# Minibinder design against a DUF3168 domain-containing protein

The target is a DUF3168 domain-containing protein from Betaproteobacteria.

Target sequence: MSLFALVKASPACTALLGANPVRLFEFGTAPELQTLPYATYQELYVRPANVLEGAPSTDHVKYQIDLWSTTATEARALGKAIRRAIDSVGIVTFFQNTFDHEARLYRITLHYHQLERIEP

Starting binder sequence: HLTRAEQELERNAEPYERELIRQFARSFERAERQGQVFDEEFLRRYREVKASGDERRLLDVLFERFRRLARNPANRAEWRRRLRQLRRLR

Folding the sequences together gives this model.
């Protein structure tokens, strides 16, 4: 199940990020005037897993997920919701909650590891 | 009227510009497939240039889009972080 599908299926996430559309964008592609809070994700690397002949392939994908918020309370709520949505499927290996002085926004950065099936 | 961060990105983009734009293009194509591109005028122009097969012009279109999206301060911060990572690979 993809990262996007996990977040979209989580009521705690959609309460903060909206639904139809969920405000989860590829890294660097959020609209210029985007409603907050929102999230972005980027693939840090993709490593093919070993496959048996004729079996579907899988990838180990490491993501960076950034959560952008206007308040510290909102940031903490969004961070909790995102972790709850993904912790049963993959592994979070880094979590940082900070105020980004350049953007003048609260930012949570996390690294997330998931196995994903390659489409044939 | 570029901010200091935007000016630094432009000054430093040349050494890694091709790789950075390639990574932006991958992100944009995924966003397009997921229905997350909402600027219909840009989307139409992108598709026209892509169909022409002119790769240089396509990179120019993508770079122009990248600069417009960089007006969002969170996008600027994300791209600056990526550029710093690319510079470390020297």
């Amino acid at each position: 199940m993809s990262l996007f599908a996990l977040v979209k299926a989580s009521p705690a996430c959609t309460a903060l990020l909206g639904a139809n559309p969920v405000r989860l964008f590829e890294f660097g592609t959020a609209p210029e005037l985007q409603t907050l809070p929102y999230a972005t994700y980027q693939e840090l690397y993709v490593r093919p897993a070993n496959v048996l002949e004729g079996a579907p392939s899988t990838d180990h994908v490491k993501y960076q997920i950034d959560l952008w918020s206007t308040t510290a309370t909102e940031a903490r709520a969004l961070g909790k919701a995102i972790r709850r949505a993904i912790d049963s499927v993959g592994i979070v290996t880094f979590f940082q909650n900070t105020f980004d002085h350049e953007a003048r926004l609260y930012r949570i950065t996390l690294h997330y590891h998931q196995l994903e099936r390659i489409e044939p | 009227h570029l901010t200091r961060a935007e000016q630094e990105l432009e000054r430093n983009a040349e050494p890694y510009e091709r790789e950075l734009i390639r990574q932006f293009a991958r992100s944009f194509e995924r966003a397009e497939r997921q229905g997350q591109v909402f600027d219909e005028e840009f989307l139409r122009r992108y598709r026209e240039v892509k169909a022409s097969g002119d790769e240089r012009r396509l990179l120019d279109v993508l770079f122009e889009r990248f600069r417009r999206l960089a007006r969002n301060p969170a996008n600027r911060a994300e791209w600056r972080r990526r550029l710093r990572q690319l510079r470390r690979l020297r």

All structures here are computed, and every gain, loss or lack of change is an estimate rather than a measurement.

## Glu8Leu, Trp79Leu and Gln85Glu

In the binder's fifth helix, Trp79 rests against target Phe27 and Gly28 and hydrogen-bonds to the Gly28 backbone. Glu8 and Gln85 have no lasting target contacts. The candidate is predicted to leave binding essentially unchanged, so the starting sequence remains the working design. Leu79 keeps only the Phe27 contact, suggesting that a smaller hydrophobic group can suffice here.

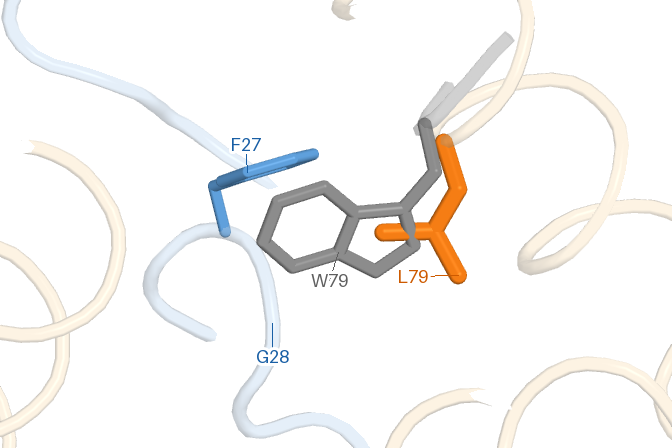
Trp79Leu near target Phe27 and Gly28, with the old side chain gray, the new one orange and target residues blue. In every panel, a dashed line is a polar contact in that particular model; the discussion ignores those that don't recur across predictions.

## Asn72Ala, Glu78His and Trp79Phe

Binder loop residue Asn72 hydrogen-bonds to target Tyr38 and the Pro31 backbone. Glu78, in the fifth helix, bonds to target Thr40, Trp68 and the Gly28 backbone, while Trp79 covers Phe27 and Gly28. Together the replacements are predicted to diminish binding sharply. No reliable bound arrangement emerges. Alanine cannot make asparagine's side-chain hydrogen bonds, but any of the changes could be responsible.

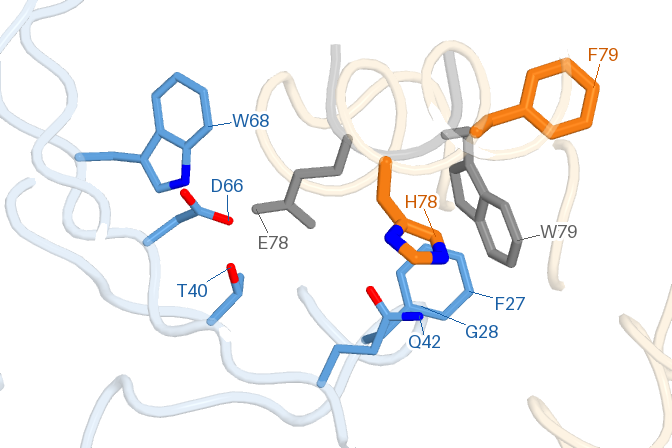
Glu78His and Trp79Phe with target Phe27, Gly28, Thr40 and Trp68.

## Glu78Trp

Besides its hydrogen bonds, binder Glu78 leans on target Thr40 and Trp68 and lies near the like-charged Asp66. Tryptophan alone is predicted to diminish binding greatly, and the binder's placement becomes uncertain. The large ring probably fits poorly where a slender polar side chain sat.

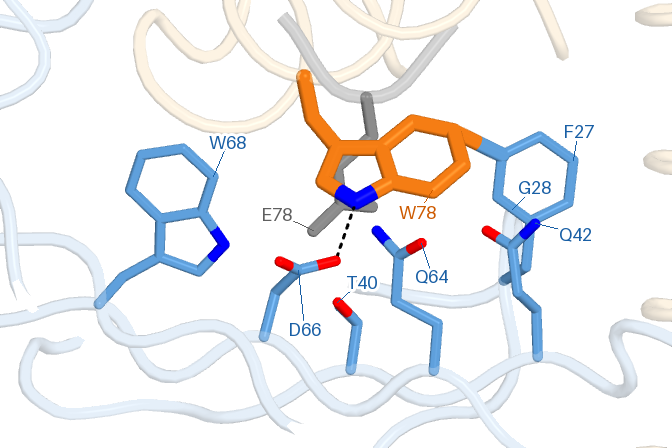
Glu78Trp among target Gly28, Thr40, Asp66 and Trp68.

## Leu69Met, Ala74Arg and Glu78Trp

Binder Leu69, in the fourth helix, skims the target loop from Gly28 to Glu32, while Ala74 and Glu78 both meet target Trp68. This combination is also predicted to diminish binding severely, with no dependable model of the complex. Trp78 could explain the loss by itself, and its companions do not rescue it.

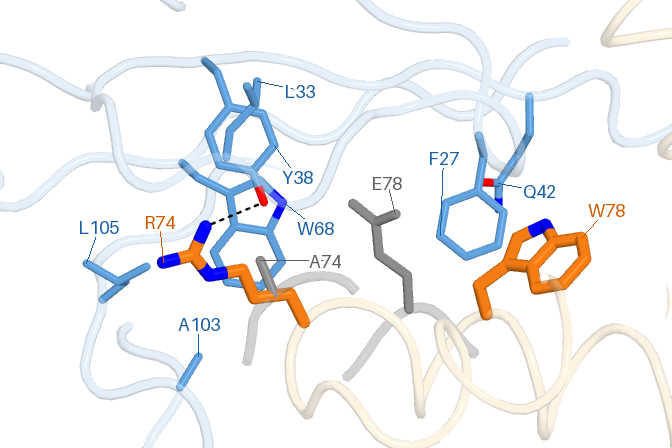
Glu78Trp and Ala74Arg near target Phe27, Tyr38 and Trp68.

## Arg71His

Arg71, in the binder's fourth helix, lies against target Glu32. Predicted binding holds roughly steady, and the working design stays. His71 makes no persistent contact, so the arginine's contact seems to contribute little at this stage.

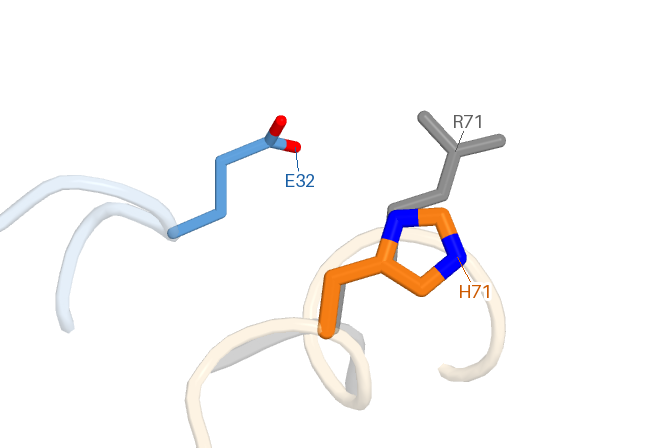
Arg71His beside target Glu32.

## Arg68Tyr

Binder Arg68, in the same helix, only grazes target Glu32. The replacement is predicted to make little difference to binding and is not kept. Tyr68 finds no regular partner, as fits a peripheral position.

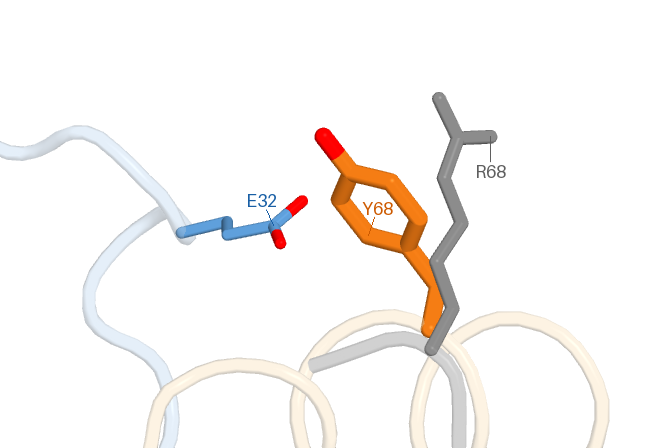
Arg68Tyr and target Glu32.

## Phe24Gln, Arg71Lys and Arg81His

Phe24, in the binder's second helix, brushes target Gly28 and Thr29, and Arg71 meets Glu32. Binder Arg81 forms a salt bridge with target Asp66 and lies against the like-charged Arg107. The candidate is predicted to diminish binding. Lys71 gains a salt bridge to Glu32, but Gln24 and His81 make only glancing contacts, and binder Asn72 loses its bond to target Tyr38. Losing that bond and the Asp66 bridge may outweigh the gain.

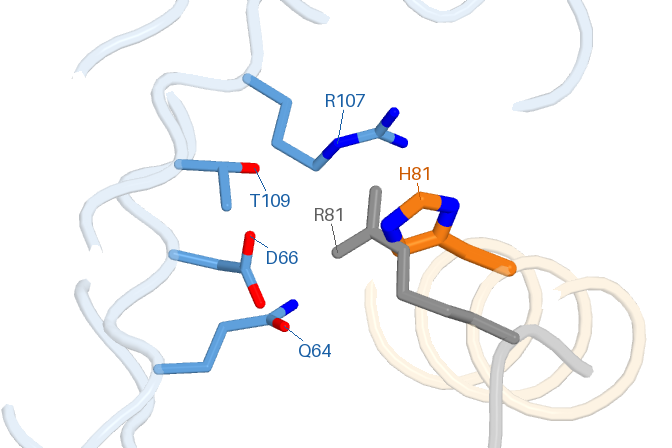
Arg81His with target Gln64, Asp66 and Arg107.

## Ala31Lys, Arg68Asn and Asn75His

Binder Ala31 lightly touches target Glu26 and Thr29, and Arg68 grazes Glu32. Binder Asn75 sits against target Gly28 and hydrogen-bonds to the Ala30 backbone. A steep drop in binding is predicted, and no convincing complex forms. Histidine may be too bulky so close to the target backbone, though its effect is not isolated.

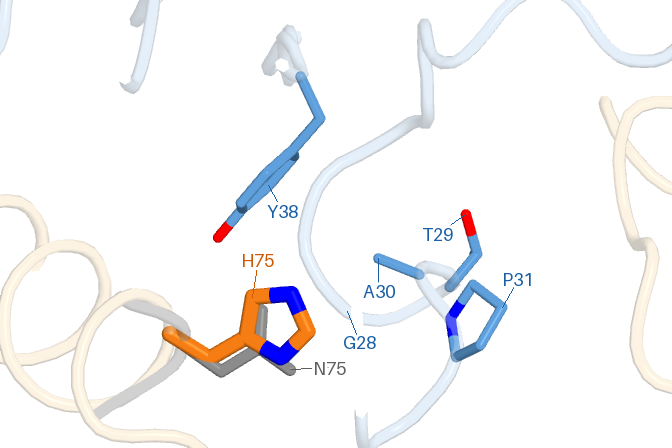
Asn75His beside the target loop from Gly28 to Pro31.

## Glu78Gln

Binder Glu78 hydrogen-bonds to target Gly28, Thr40 and Trp68, with its negative charge close to Asp66. Glutamine is predicted to boost binding greatly, and this candidate becomes the working design.

Gln78 nestles against target Phe27 and Gln42 and bonds to the backbones of Gly28 and Tyr41. An amide has about the same size as the acid, can donate as well as accept hydrogen bonds, and escapes repulsion from Asp66. That likely explains the gain, which comes even though binder Arg81 loses its salt bridge. Tryptophan also removed the charge, so shape and bonding appear to matter too.

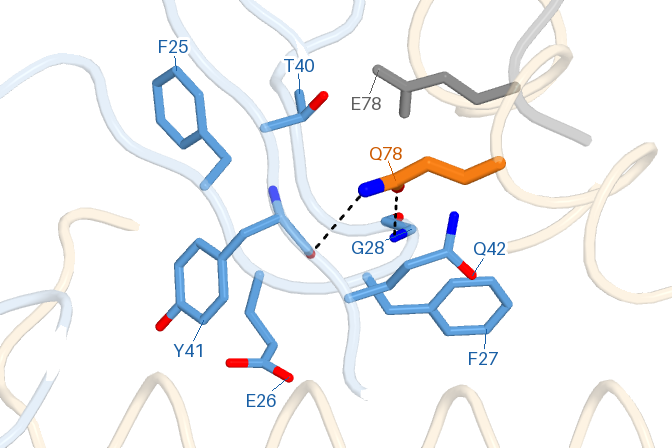
Glu78Gln with target Phe27, Gly28, Tyr41 and Gln42.

## Ser27Asp

In the binder's second helix, Ser27 fits against target Glu26 and Phe27 and bonds to the Phe27 backbone. Aspartate is predicted to diminish binding drastically. No trustworthy contacts can be read, but a larger, negative group beside Glu26 plausibly brings crowding and repulsion.

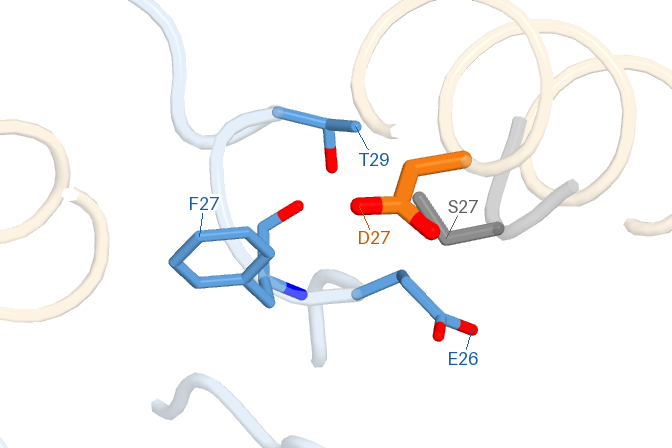
Ser27Asp near target Glu26, Phe27 and Thr29.

## Arg30Leu, Gln36Met and Arg76Gln

Binder Arg30 forms salt bridges with target Glu26 and Glu43, and Arg76 with Glu102. Binder loop residue Gln36 touches target Phe4 and bonds to Tyr41 and the Glu26 backbone. The set is predicted to diminish binding heavily, leaving the docking unresolved. Removing positive charges that face an acidic surface is a possible cause.

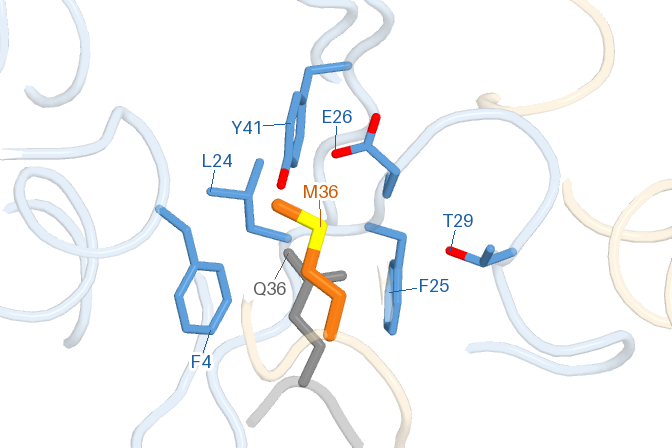
Gln36Met, overlaid on the earlier design's pose, near target Phe4, Glu26 and Tyr41.

## Gln34Asn, Arg71Tyr and Asn75Asp

Binder Gln34 contacts target Phe4 and bonds to Tyr41, Arg71 now pairs with Glu32, and Asn75 bonds to the Ala30 backbone. Predicted binding falls a long way, and the model settles on no clear arrangement. Aspartate lacks asparagine's hydrogen-bond donor and tyrosine cannot form the salt bridge, so either may contribute.

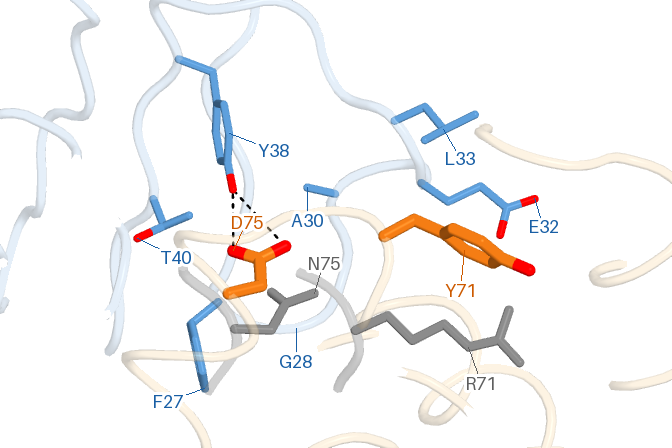
Asn75Asp and Arg71Tyr with target Gly28, Ala30, Glu32 and Tyr38.

## Gln34Asn, Arg68Lys and Arg82His

Binder Gln34 meets target Phe4 and Tyr41, and Arg68 skims Glu32. Binder Arg82 rests on target Phe27 and bonds to Gln42 and the Glu43 backbone. These replacements are predicted to diminish binding substantially. Asn34 hardly reaches Tyr41 and Lys68 stays peripheral, while His82 retains Phe27 and Gln42 but loses Glu43. The shorter side chains at 34 and 82 may loosen the fit, as binder Ser27 and Gln36 also shed contacts.

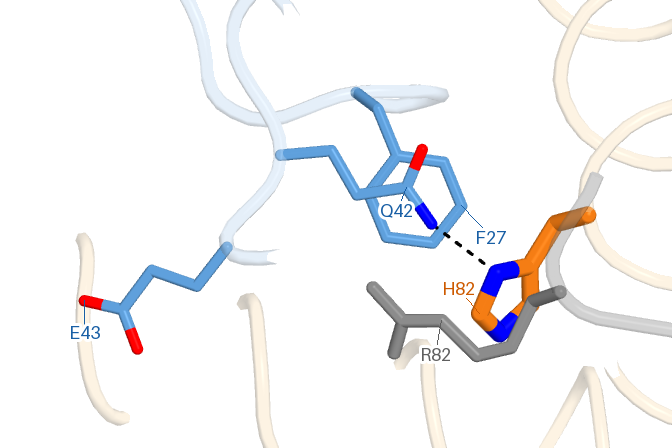
Arg82His with target Phe27, Gln42 and Glu43.

## Gln36Val, Arg68Lys and Gln85Arg

Binder Gln36 touches target Phe4 and bonds to Glu26 and Tyr41. Binder Arg68 and Gln85 just reach target Glu32 and Leu44, respectively. The candidate is predicted to boost binding, and all three replacements enter the working design.

Val36 trades hydrogen bonds for hydrophobic contact with target Phe4, Pro21 and Phe25. Lys68 and Arg85 remain marginal, so valine is the likeliest contributor, although it is not tested alone. Binder Gln34 also loses its bond to Tyr41.

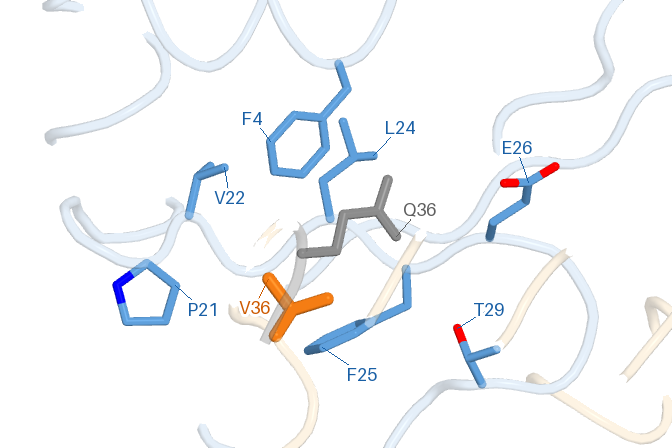
Gln36Val among target Phe4, Pro21 and Phe25.

## Gln34Asn and Leu69Gly

Binder Gln34 now contacts only target Phe4, and Leu69 presses on Thr29 and Pro31. The pair is predicted to boost binding and is carried forward.

Asn34 keeps Phe4, while Gly69 has no stable contact. Binder Phe38 shifts from target Pro21 to Thr29, Val37 takes up Pro21, and Arg65 bonds to the Thr29 backbone. Removing leucine may make room for this rearrangement. Asn34 also appeared in candidates that fared poorly, so its effect may depend on its companions or on the Tyr41 bond already being gone.

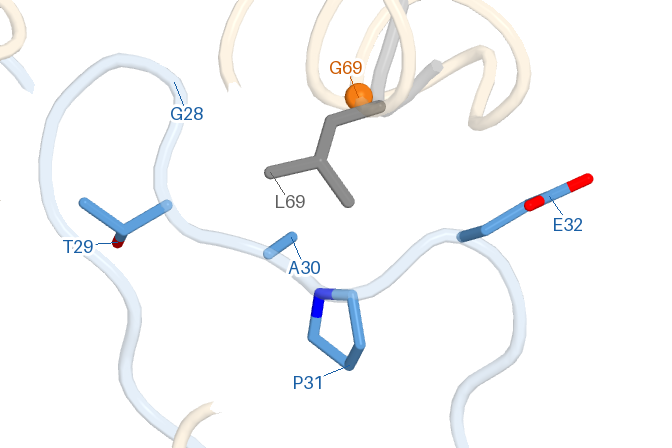
Leu69Gly beside the target loop from Gly28 to Glu32.

## Ser27Ala, Ala31Gln and Arg82Phe

Binder Ser27 lies against target Glu26 and Phe27, Ala31 brushes Thr29, and Arg82 rests on Phe27. The prediction is for about the same binding, so the working design stands. Ala27 and Phe82 preserve those contacts, while Gln31 reaches target Phe25, Glu26 and Thr29 and bonds to Tyr41 and the Leu24 backbone. The contacts do not explain why these additions bring no gain.

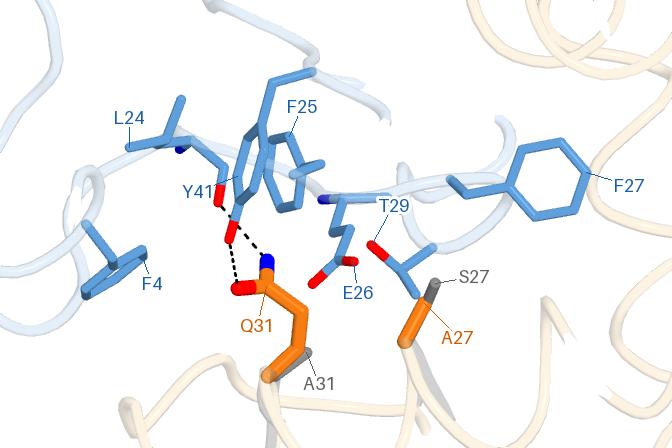
Ala31Gln and Ser27Ala with target Leu24, Glu26, Phe27 and Tyr41.

## Gln23Arg

Gln23, in the binder's second helix, leans on target Phe27. Arginine is predicted to leave binding much as it is and is not adopted. It keeps Phe27 and adds a salt bridge to target Glu43, perhaps offset by binder Gln78 and Arg81 losing contact with Gln42.

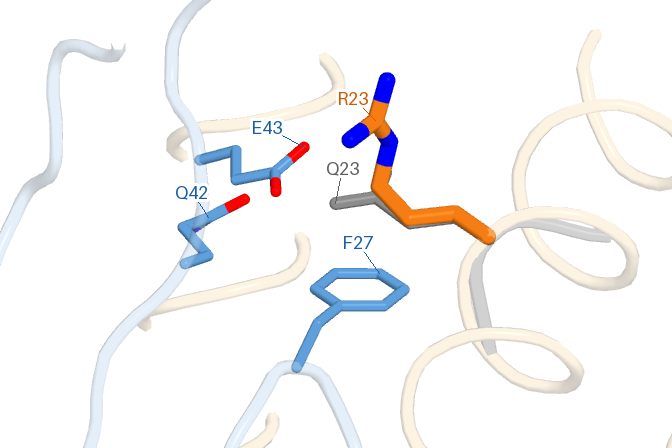
Gln23Arg near target Phe27, Gln42 and Glu43.

## The final design

The best design overall carries Gln34Asn, Gln36Val, Arg68Lys, Leu69Gly, Glu78Gln and Gln85Arg. It is predicted to bind far better than the starting binder, with a confidently modelled interface.

Final binder sequence: HLTRAEQELERNAEPYERELIRQFARSFERAERNGVVFDEEFLRRYREVKASGDERRLLDVLFERFRKGARNPANRAQWRRRLRRLRRLR

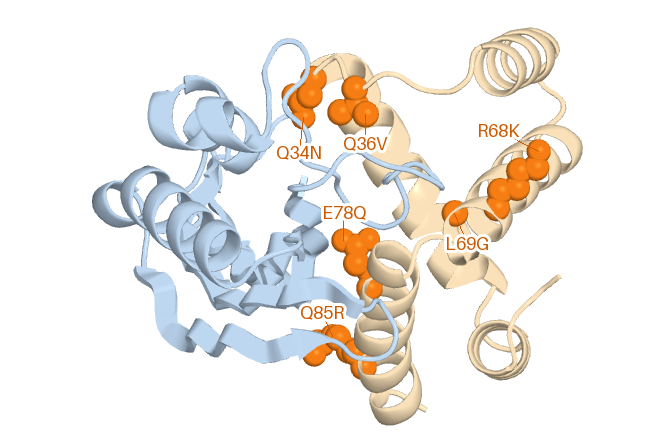
The final complex, with the target pale blue, the binder pale orange and side chains that differ from the start as orange spheres.

## What the predictions favor

The interface centers on the target loop from Phe25 to Glu32 and the neighboring strands. The clearest preference is for a neutral amide at binder position 78, where glutamine bonds to the target's Gly28 and Tyr41 backbones. Binder Asn72 and Asn75 add further backbone bonds, and every candidate that replaces either fares poorly, though always with other changes present.

Target Phe27 is enclosed by binder positions 23, 24, 27, 66, 78, 79 and 82. The predictions favor a small, uncharged residue at 27 and tolerate leucine at 79 and phenylalanine at 82. Valine at 36 suits the hydrophobic patch around target Phe25, and glycine at 69 accompanies a gain. Binder arginines at 30, 76 and 80 complement target Glu26 and Glu102, whereas position 68 appears permissive.

The predictions argue against acid or a bulky ring at 78, aspartate at 27, and stripping away the salt-bridging arginines at 30 and 76. Extra hydrogen bonds or salt bridges do not by themselves ensure better predicted binding.